Tuning a nanobody against a response regulator receiver protein

The surface covered here is a patch of two helices and their neighbouring loops on a response regulator receiver protein from Bradyrhizobium macuxiense. The binder is a nanobody, whose recognition loops are CDR1, CDR2 and CDR3. All structures and binding effects come from computation, not from experiment.

Target sequence: MLRGIKRLLRGHGFASELFETGAALLRHGDFQSAVCLILDVNLSDGSGIELRHRLADLGVNLPVIYITGNDNHTTRMAAVASGCIAYLTKPFTARSLIEPIERLLRTAL

Starting nanobody: QVQLQESGGGLVQPGGSLRLSCAASGSAISDYIVGWYRQPPGKQREWVATIFIRGGTNYADSVKGRFAISRDNAKNTVYLQMNDLKPEDTAVYYCNAVDLWSDSWGQGTQVTVSS

This is the structural model for those sequences.
């Protein structure tokens, strides 16, 4: 999954850094140069939605795209309440990931 | 487990400067994301500034351009340089070190800006 997303983003001119856990993102993420976060809702070490909130508490207010393999009403409502620019269920199309990012960059310019 | 101690607070006139220190013990401060927060009288604690493990910094809009967060790994200390202080900066200032799903807080240091 992660390597496939990196190749897809590179094919559309986007650089990316990959992290397998929420802990790795917190320790090694470069939040100052990033334009958005792509978060799995179900990280191996916790909730991607909770991680989004912890980052907001630290002043990181980057746009977020959530990815989940386990969509349900409670998770979707929590993701929407956090203010994401997209909420994608696995499997998802390349367009469904790329289009929100391109839209974000068009409005930011 | 990291333990944090704030210092450097005090009474200062508007337009003055203070430098707060957040000294860490028990662990290297460079392994943590460190935030400064403040609790004004009668209000909830609010975020002020963050220094990330990779050294990037971020600031609340109300302090941007006046405050600077920095880290000295040799002294195991994070600093908050506060310039051009205003009465609304009066608060107890806390530092917080974040480690995954938990965090450690200092005891706080009082900053009072009054003419």
């Amino acid at each position: 999954m992660l390597r496939g997303i990196k190749r897809l983003l590179r094919g559309h001119g986007f650089a990316s850094e990959l992290f397998e856990t929420g802990a790795a993102l917190l320790r090694h993420g470069d939040f100052q140069s990033a334009v958005c976060l792509i978060l799995d809702v179900n990280l191996s070490d916790g909730s991607g939605i909770e991680l989004r909130h912890r980052l907001a508490d630290l002043g990181v207010n980057l746009p977020v795209i959530y990815i989940t393999g386990n969509d349900n009403h409670t998770t979707r409502m929590a993701a929407v309440a956090s203010g994401c620019i997209a909420y994608l269920t696995k499997p998802f199309t390349a367009r469904s990931l790329i289009e929100p990012i391109e839209r974000l960059l068009r409005t930011a310019l | 487990q990291v333990q944090l101690q704030e210092s450097g607070g005090g009474l200062v006139q508007p337009g003055g400067s203070l430098r707060l220190s957040c000294a860490a013990s028990g662990s290297a401060i460079s392994d943590y994301i460190v935030g400064w927060y403040r609790q004004p009288p009668g209000k909830q604690r609010e975020w002020v500034a963050t220094i990330f493990i990779r050294g990037g910094t971020n600031y609340a809009d109300s302090v941007k351009g006046r405050f600077a967060i920095s880290r000295d790994n040799a002294k195991n200390t994070v600093y908050l340089q506060m310039n051009d202080l205003k009465p609304e900066d009066t608060a107890v200032y806390y530092c917080n070190a974040v480690d995954l799903w938990s965090d450690s807080w200092g005891q706080g240091t009082q900053v009072t800006v009054s003419s």

Numbering runs sequentially along each chain, without an antibody scheme. Mutations are always in the binder, and target residues are labelled as such. Each round is made on, and compared with, the baseline: the best design so far, initially the starting nanobody.

Problem: Is F52->Y/I53->Q, in CDR2, predicted to weaken or strengthen binding?

Solution: To weaken it sharply, so the baseline stands. F52 lies against target F31 and V60, and I53 against target R27. Both replacements add polarity, which may suit these packing roles poorly, but the mutant has no reliable modelled placement to inspect.

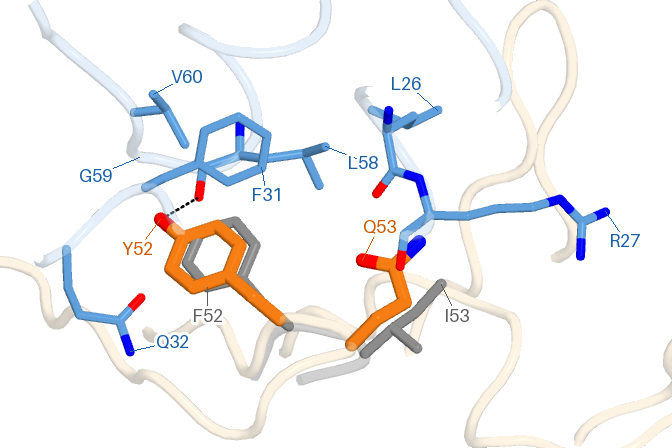
F52->Y/I53->Q near target R27, F31 and V60, with old side chains gray, new ones orange and target residues blue. Here and below, any dashes link polar atoms that lie close in one sampled model; the description keeps to bonds found in a majority of the models.

Problem: True or false: F52->I/R54->K, in CDR2, is predicted to favor binding.

Solution: False; it is predicted to disfavor binding strongly, and is dropped. Binder R54 forms a salt bridge with target E17 and hydrogen-bonds to the backbone of target H28. Lysine keeps the charge with fewer bonding options, while isoleucine gives up the ring at 52. With the pose uncertain, neither can be singled out.

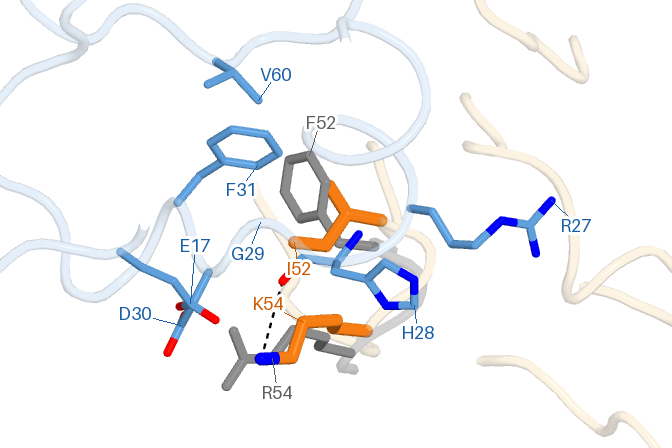
F52->I/R54->K near target E17, H28, F31 and V60.

Problem: Does L100->M/S102->T, in CDR3, sacrifice predicted binding strength?

Solution: No, predicted strength improves, and this becomes the baseline. L100 packs against target A23, whereas M100 spreads across target G22, A23, L26, D45 and G46. The backbone hydrogen bond to target R54 is lost at 100 but appears at T102 and D99. Methionine's flexible reach plausibly helps, though this pair does not separate the mutations.

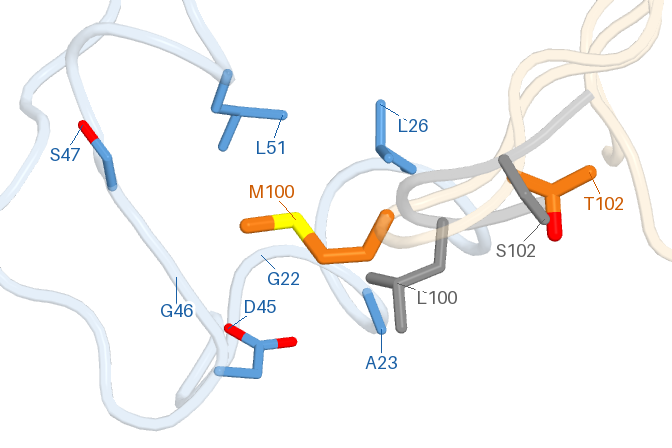
L100->M/S102->T near target G22, A23, L26, D45 and G46.

Problem: Should F52->L/M100->L weaken or strengthen modelled binding?

Solution: Modelled binding weakens greatly, and the pair is discarded. Leucine replaces both the ring against target F31 and V60 and the methionine in CDR3. No dependable pose emerges. The starting design accommodates L100, which casts more suspicion on position 52.

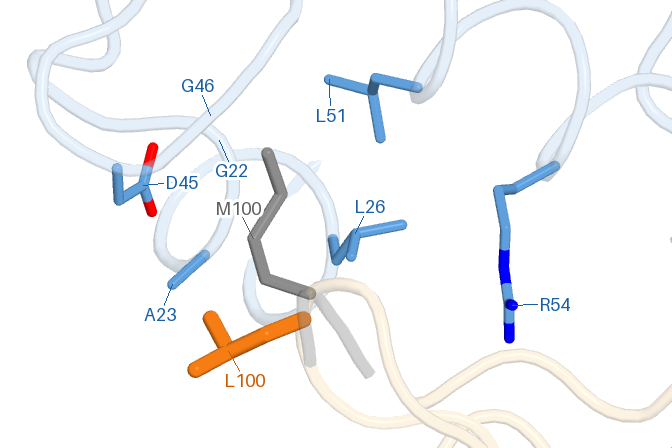
M100->L near target G22, A23, L26 and D45.

Problem: True or false: R54->H, in CDR2, is expected to favor binding.

Solution: False; predicted binding is essentially unaffected, so the baseline keeps arginine. In this baseline, binder R54 simply rests on target H28. Histidine instead hydrogen-bonds to the backbone of target G29, apparently an even trade.

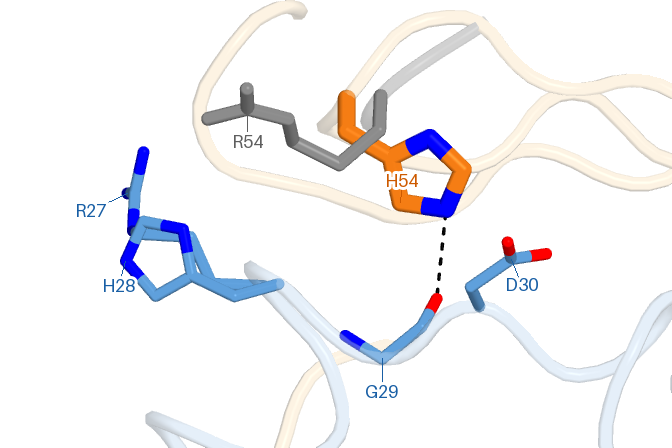
R54->H near target H28 and G29.

Problem: Does T50->S/V98->P give up computed binding strength?

Solution: Yes, computed strength falls, and the baseline stays. In CDR2, serine keeps threonine's hydrogen bond to the backbone of target L58 but loses its packing there, presumably for want of the methyl group. In CDR3, proline still touches target L58, as valine does, but may constrain the loop; M100 loses contact with target A23. Either mutation could be responsible.

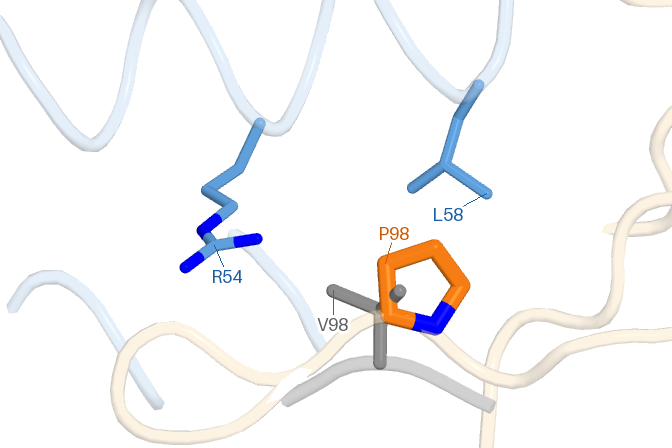
V98->P near target R54 and L58.

Problem: Is N58->F, in CDR2, predicted to weaken or strengthen binding?

Solution: To strengthen it, so F58 joins the baseline. Asparagine hydrogen-bonds to the backbone of target G59. Phenylalanine gives that up and settles against target F31, Q32, G59 and V60. Covering this largely nonpolar patch beside binder F52 seems worth more than the polar bond.

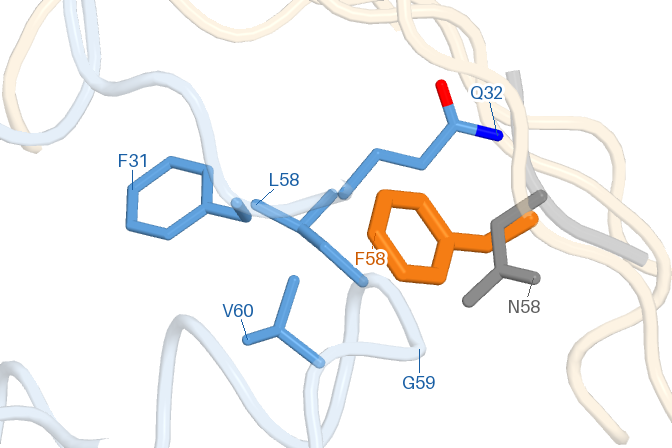
N58->F near target F31, Q32, G59 and V60.

Problem: True or false: W101->I, in CDR3, should favor binding in the model.

Solution: True; predicted binding improves, and I101 is carried forward. Tryptophan contacts target G22, D45, E50 and L51 and hydrogen-bonds to target D45 and R54, while isoleucine only grazes target R54. Those losses do not explain the gain. Removing bulk may let other residues settle: F52 now reaches target L55, M100 regains target G22, and the D99 backbone bonds to target R54 again.

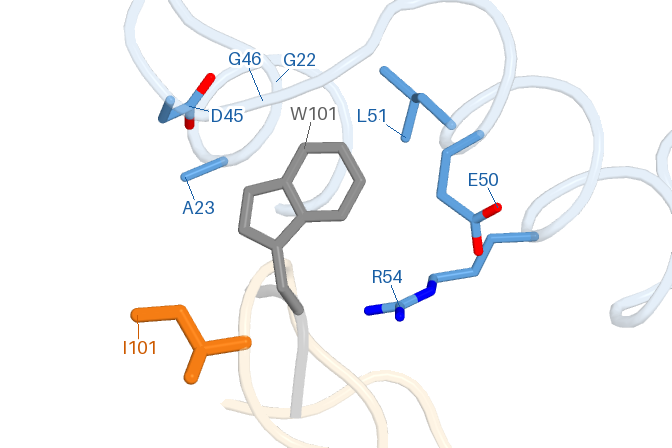
W101->I near target G22, D45, E50, L51 and R54.

Problem: Does D99->R/M100->S, in CDR3, cost predicted binding strength?

Solution: Yes, predicted strength drops, and the pair is set aside. R99 loses aspartate's backbone bond to target R54 and brings positive charge close to target R27. S100 retains a backbone bond to target R54 but sheds methionine's packing on target G22, A23, L26 and D45. Repulsion and lost packing may both contribute.

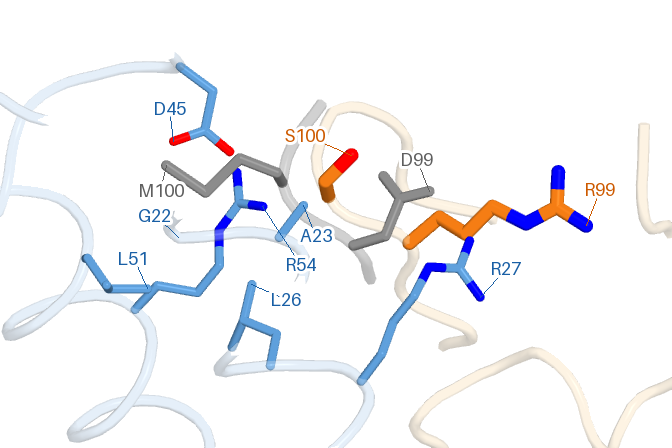
D99->R/M100->S near target A23, L26, R27 and R54.

Problem: Does T57->S/D99->Y weaken or strengthen computed binding?

Solution: Computed binding weakens, leaving the baseline unchanged. In CDR2, S57 keeps threonine's hydrogen bond to target Q32, which uses the binder's backbone. Y99 loses the backbone bond to target R54 and only brushes target R27. Removing a negative charge near these arginines is a plausible cause, though it is not isolated.

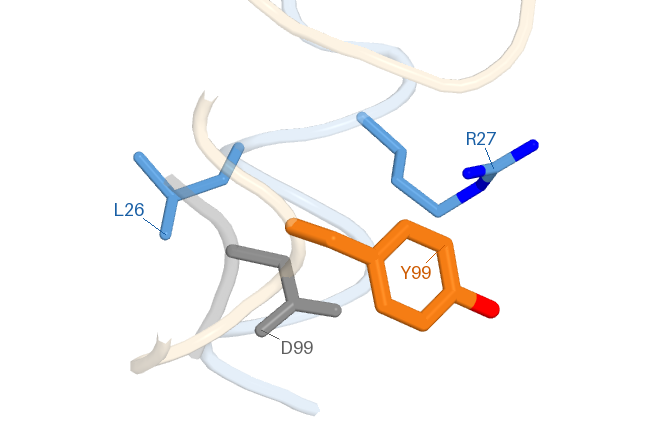
D99->Y near target L26 and R27.

Problem: True or false: I33->R/R54->S is predicted to favor binding.

Solution: False; predicted binding is much poorer, and neither mutation is kept. I33, in CDR1, sits against target L26 and L58, a greasy spot likely to suit arginine badly. Serine at 54 is too short to copy arginine's links, which in this baseline include the salt bridge to target E17. The mutant's placement is too uncertain to confirm either explanation.

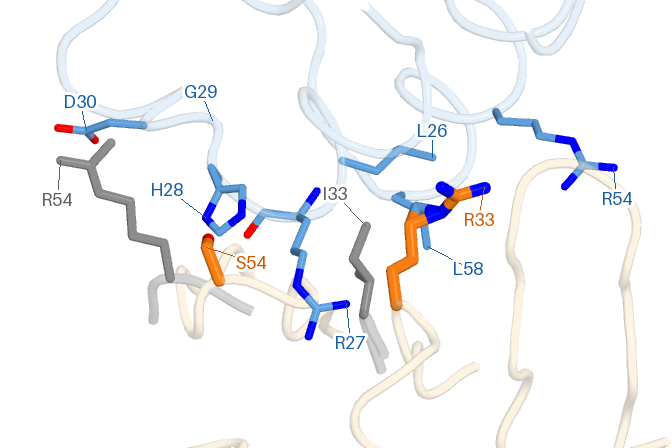
I33->R/R54->S near target L26, H28 and L58.

Problem: Does F58->M/D99->L sacrifice modelled binding strength?

Solution: Yes, modelled strength declines, so the baseline holds. M58 touches target F31, Q32 and V60 just as phenylalanine does, though perhaps less snugly than a flat ring. L99 loses the charge and the backbone bond to target R54, making only slight contact there and with target L26. Their shares of the loss are unknown.

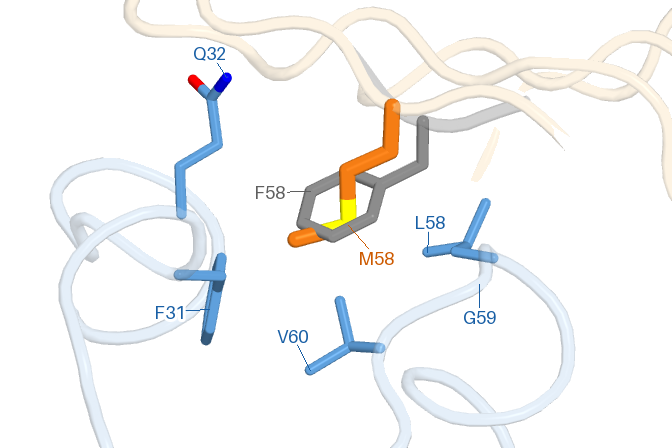
F58->M near target F31, Q32 and V60.

Problem: Is F52->Y/D99->A expected to weaken or strengthen binding?

Solution: It is expected to weaken binding severely, and is dropped. Y52 keeps the packing on target F31, L55 and V60 and adds a hydrogen bond to the backbone of target L58. A99 keeps the backbone bond to target R54. These contacts do not explain the fall; burying a hydroxyl or losing aspartate's charge might.

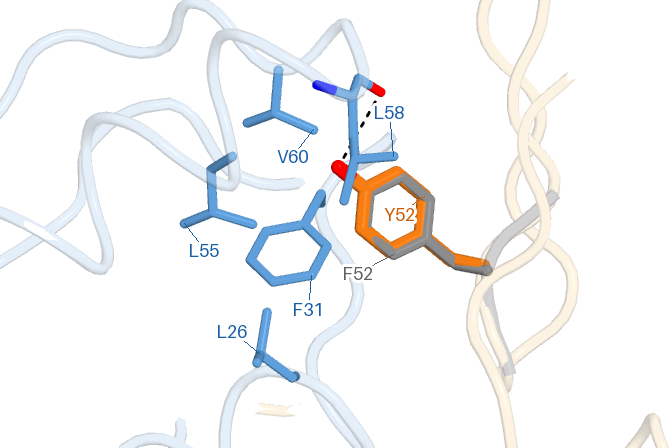
F52->Y near target F31, L55, L58 and V60.

Problem: True or false: M100->V would favor predicted binding.

Solution: False; it would disfavor predicted binding, so methionine stays. Valine touches target A23 and R27 but misses target G22, L26 and D45 and loses the backbone bond to target R54. A short, branched side chain seems unable to span this site.

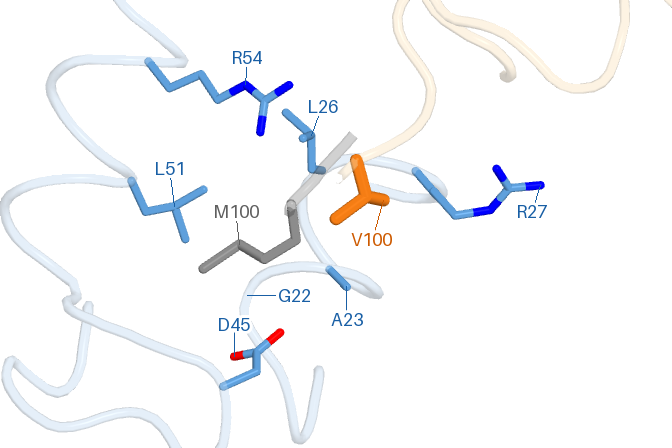
M100->V near target G22, A23, L26, R27 and D45.

Problem: Does M100->L alone give up predicted binding strength?

Solution: Yes, predicted strength is lost, and M100 remains. Leucine keeps target A23, L26 and D45 but loses target G22 and the backbone bond to target R54. Being nonpolar is apparently not enough; the unbranched shape seems to matter. This also supports a role for methionine in the earlier L100->M/S102->T gain.

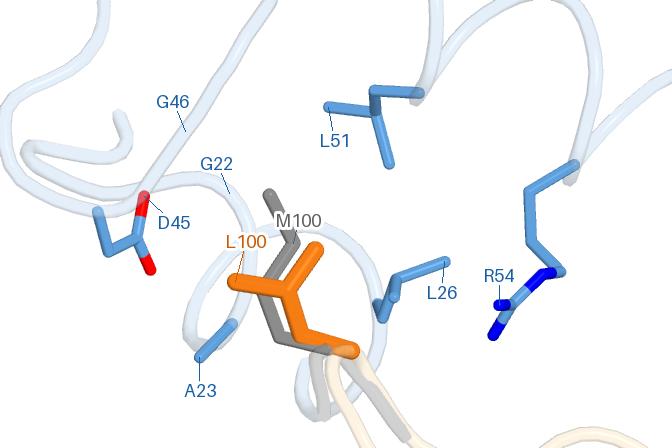
M100->L near target G22, A23, L26, D45 and R54.

Problem: Should I101->A weaken or strengthen modelled binding?

Solution: Neither; modelled binding is about steady, and I101 stays. Both residues merely skim target R54. This fits the idea that W101->I helps by removing tryptophan, with little owed to isoleucine itself.

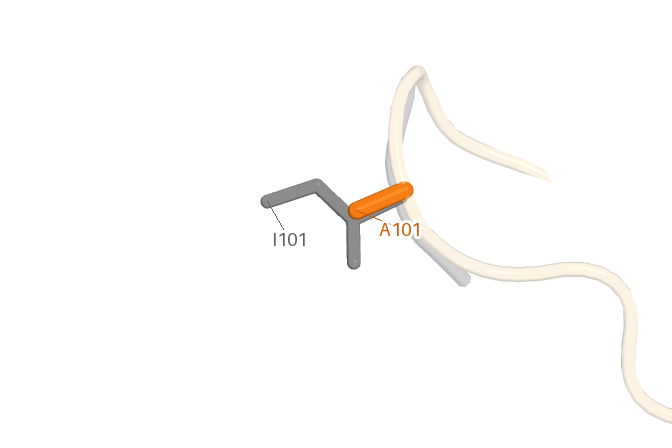
I101->A, with no target residue close enough to be drawn.

Problem: True or false: I53->F/G56->T, in CDR2, is computed to favor binding.

Solution: False; computed binding hardly changes, and the baseline is retained. F53 adds target L26 to isoleucine's contact with target R27, and T56 packs against target Q32, which glycine scarcely reaches. However, binder D31 loses its salt bridge to target R27, possibly cancelling the extra packing.

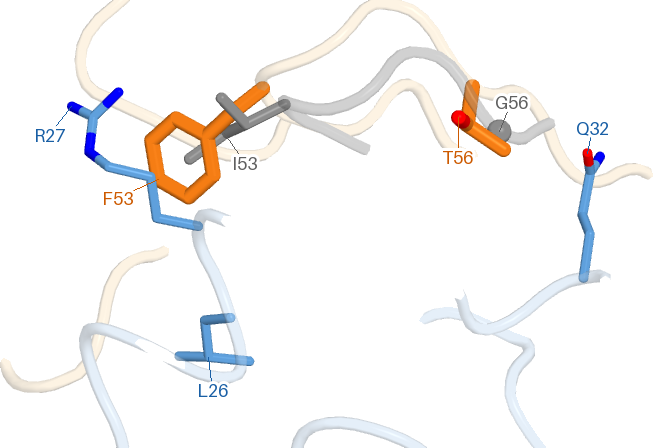
I53->F/G56->T near target L26, R27 and Q32.

Problem: Does T50->N/F52->E, in CDR2, sacrifice expected binding strength?

Solution: Yes, expected strength falls steeply, and the pair is discarded. T50 packs against and hydrogen-bonds to target L58, while F52 meets target F31, L55 and V60. An amide and a carboxylate are probably costly to bury among these nonpolar residues, but there is no trustworthy pose to check.

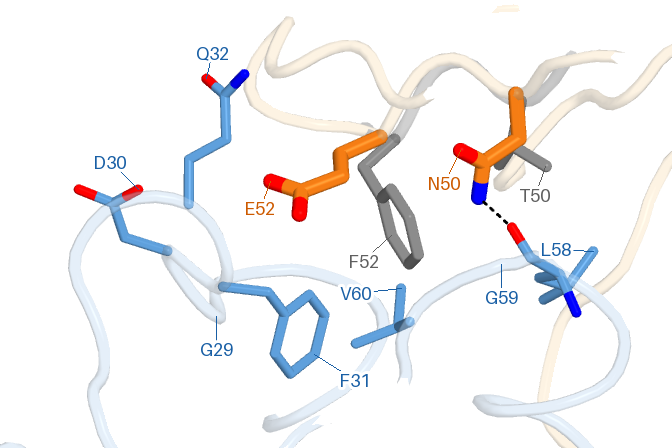
T50->N/F52->E near target F31, L58 and V60.

Problem: Is R54->H/G56->S, in CDR2, predicted to weaken or strengthen binding?

Solution: To strengthen it, giving a new baseline. H54 gives up arginine's salt bridge to target E17, packs on target H28 and G29, and hydrogen-bonds to the backbone of G29. S56 makes fuller contact with target Q32 than glycine does. R54->H alone is neutral on an earlier baseline, so serine may matter, but neither mutation is isolated on this one.

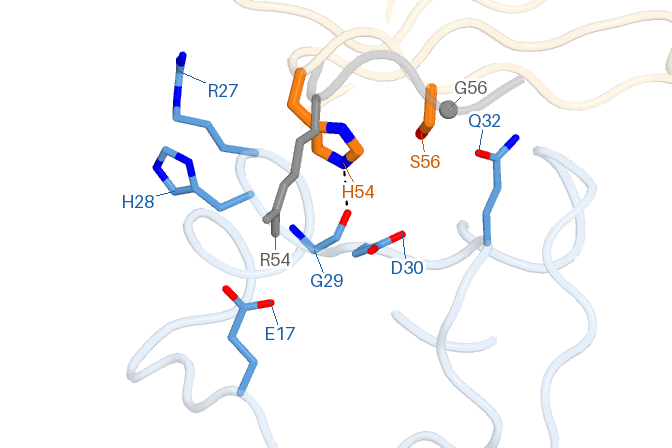
R54->H/G56->S near target E17, H28, G29 and Q32.

That design is the best overall. It carries R54->H/G56->S/N58->F/L100->M/W101->I/S102->T, has a confidently modelled interface, and is predicted to bind far better than the start.

Final nanobody: QVQLQESGGGLVQPGGSLRLSCAASGSAISDYIVGWYRQPPGKQREWVATIFIHGSTFYADSVKGRFAISRDNAKNTVYLQMNDLKPEDTAVYYCNAVDMITDSWGQGTQVTVSS

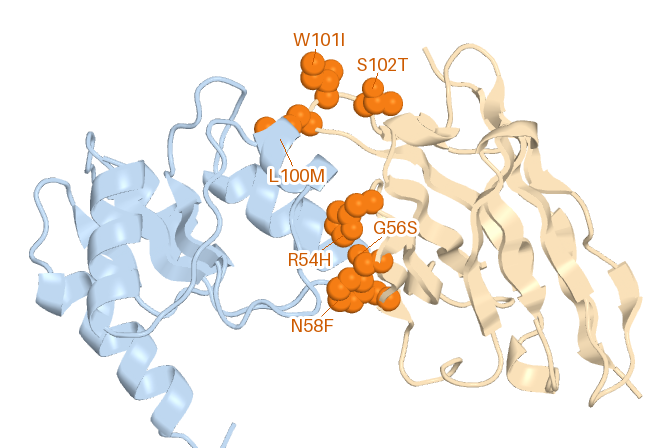
The final complex, with the target pale blue, the binder pale orange and side chains that differ from the start as orange spheres.

The predictions favor nonpolar cover for target L26, F31, L55, L58 and V60. Binder I33, T50, F52 and F58 supply much of it, with framework W47 alongside and Y37 bonding to the backbone of target D57. Phenylalanine is favored over asparagine at 58. It also looks safest at 52, where every replacement accompanies a large predicted loss, although always with a second mutation.

In CDR3, they favor a long, flexible methionine at 100 across target G22, A23, L26 and D45, and isoleucine or alanine over tryptophan at 101. The backbones of D99 and T102 hold target R54, and keeping aspartate at 99 looks prudent, again on paired evidence. At the rim, binder D31 pairs with target R27, and H54 with S56 suits the target loop from G29 to Q32.

The predictions argue against branched side chains at 100 and, more tentatively, against charged or more polar groups on the nonpolar patch and positive charge beside target R27.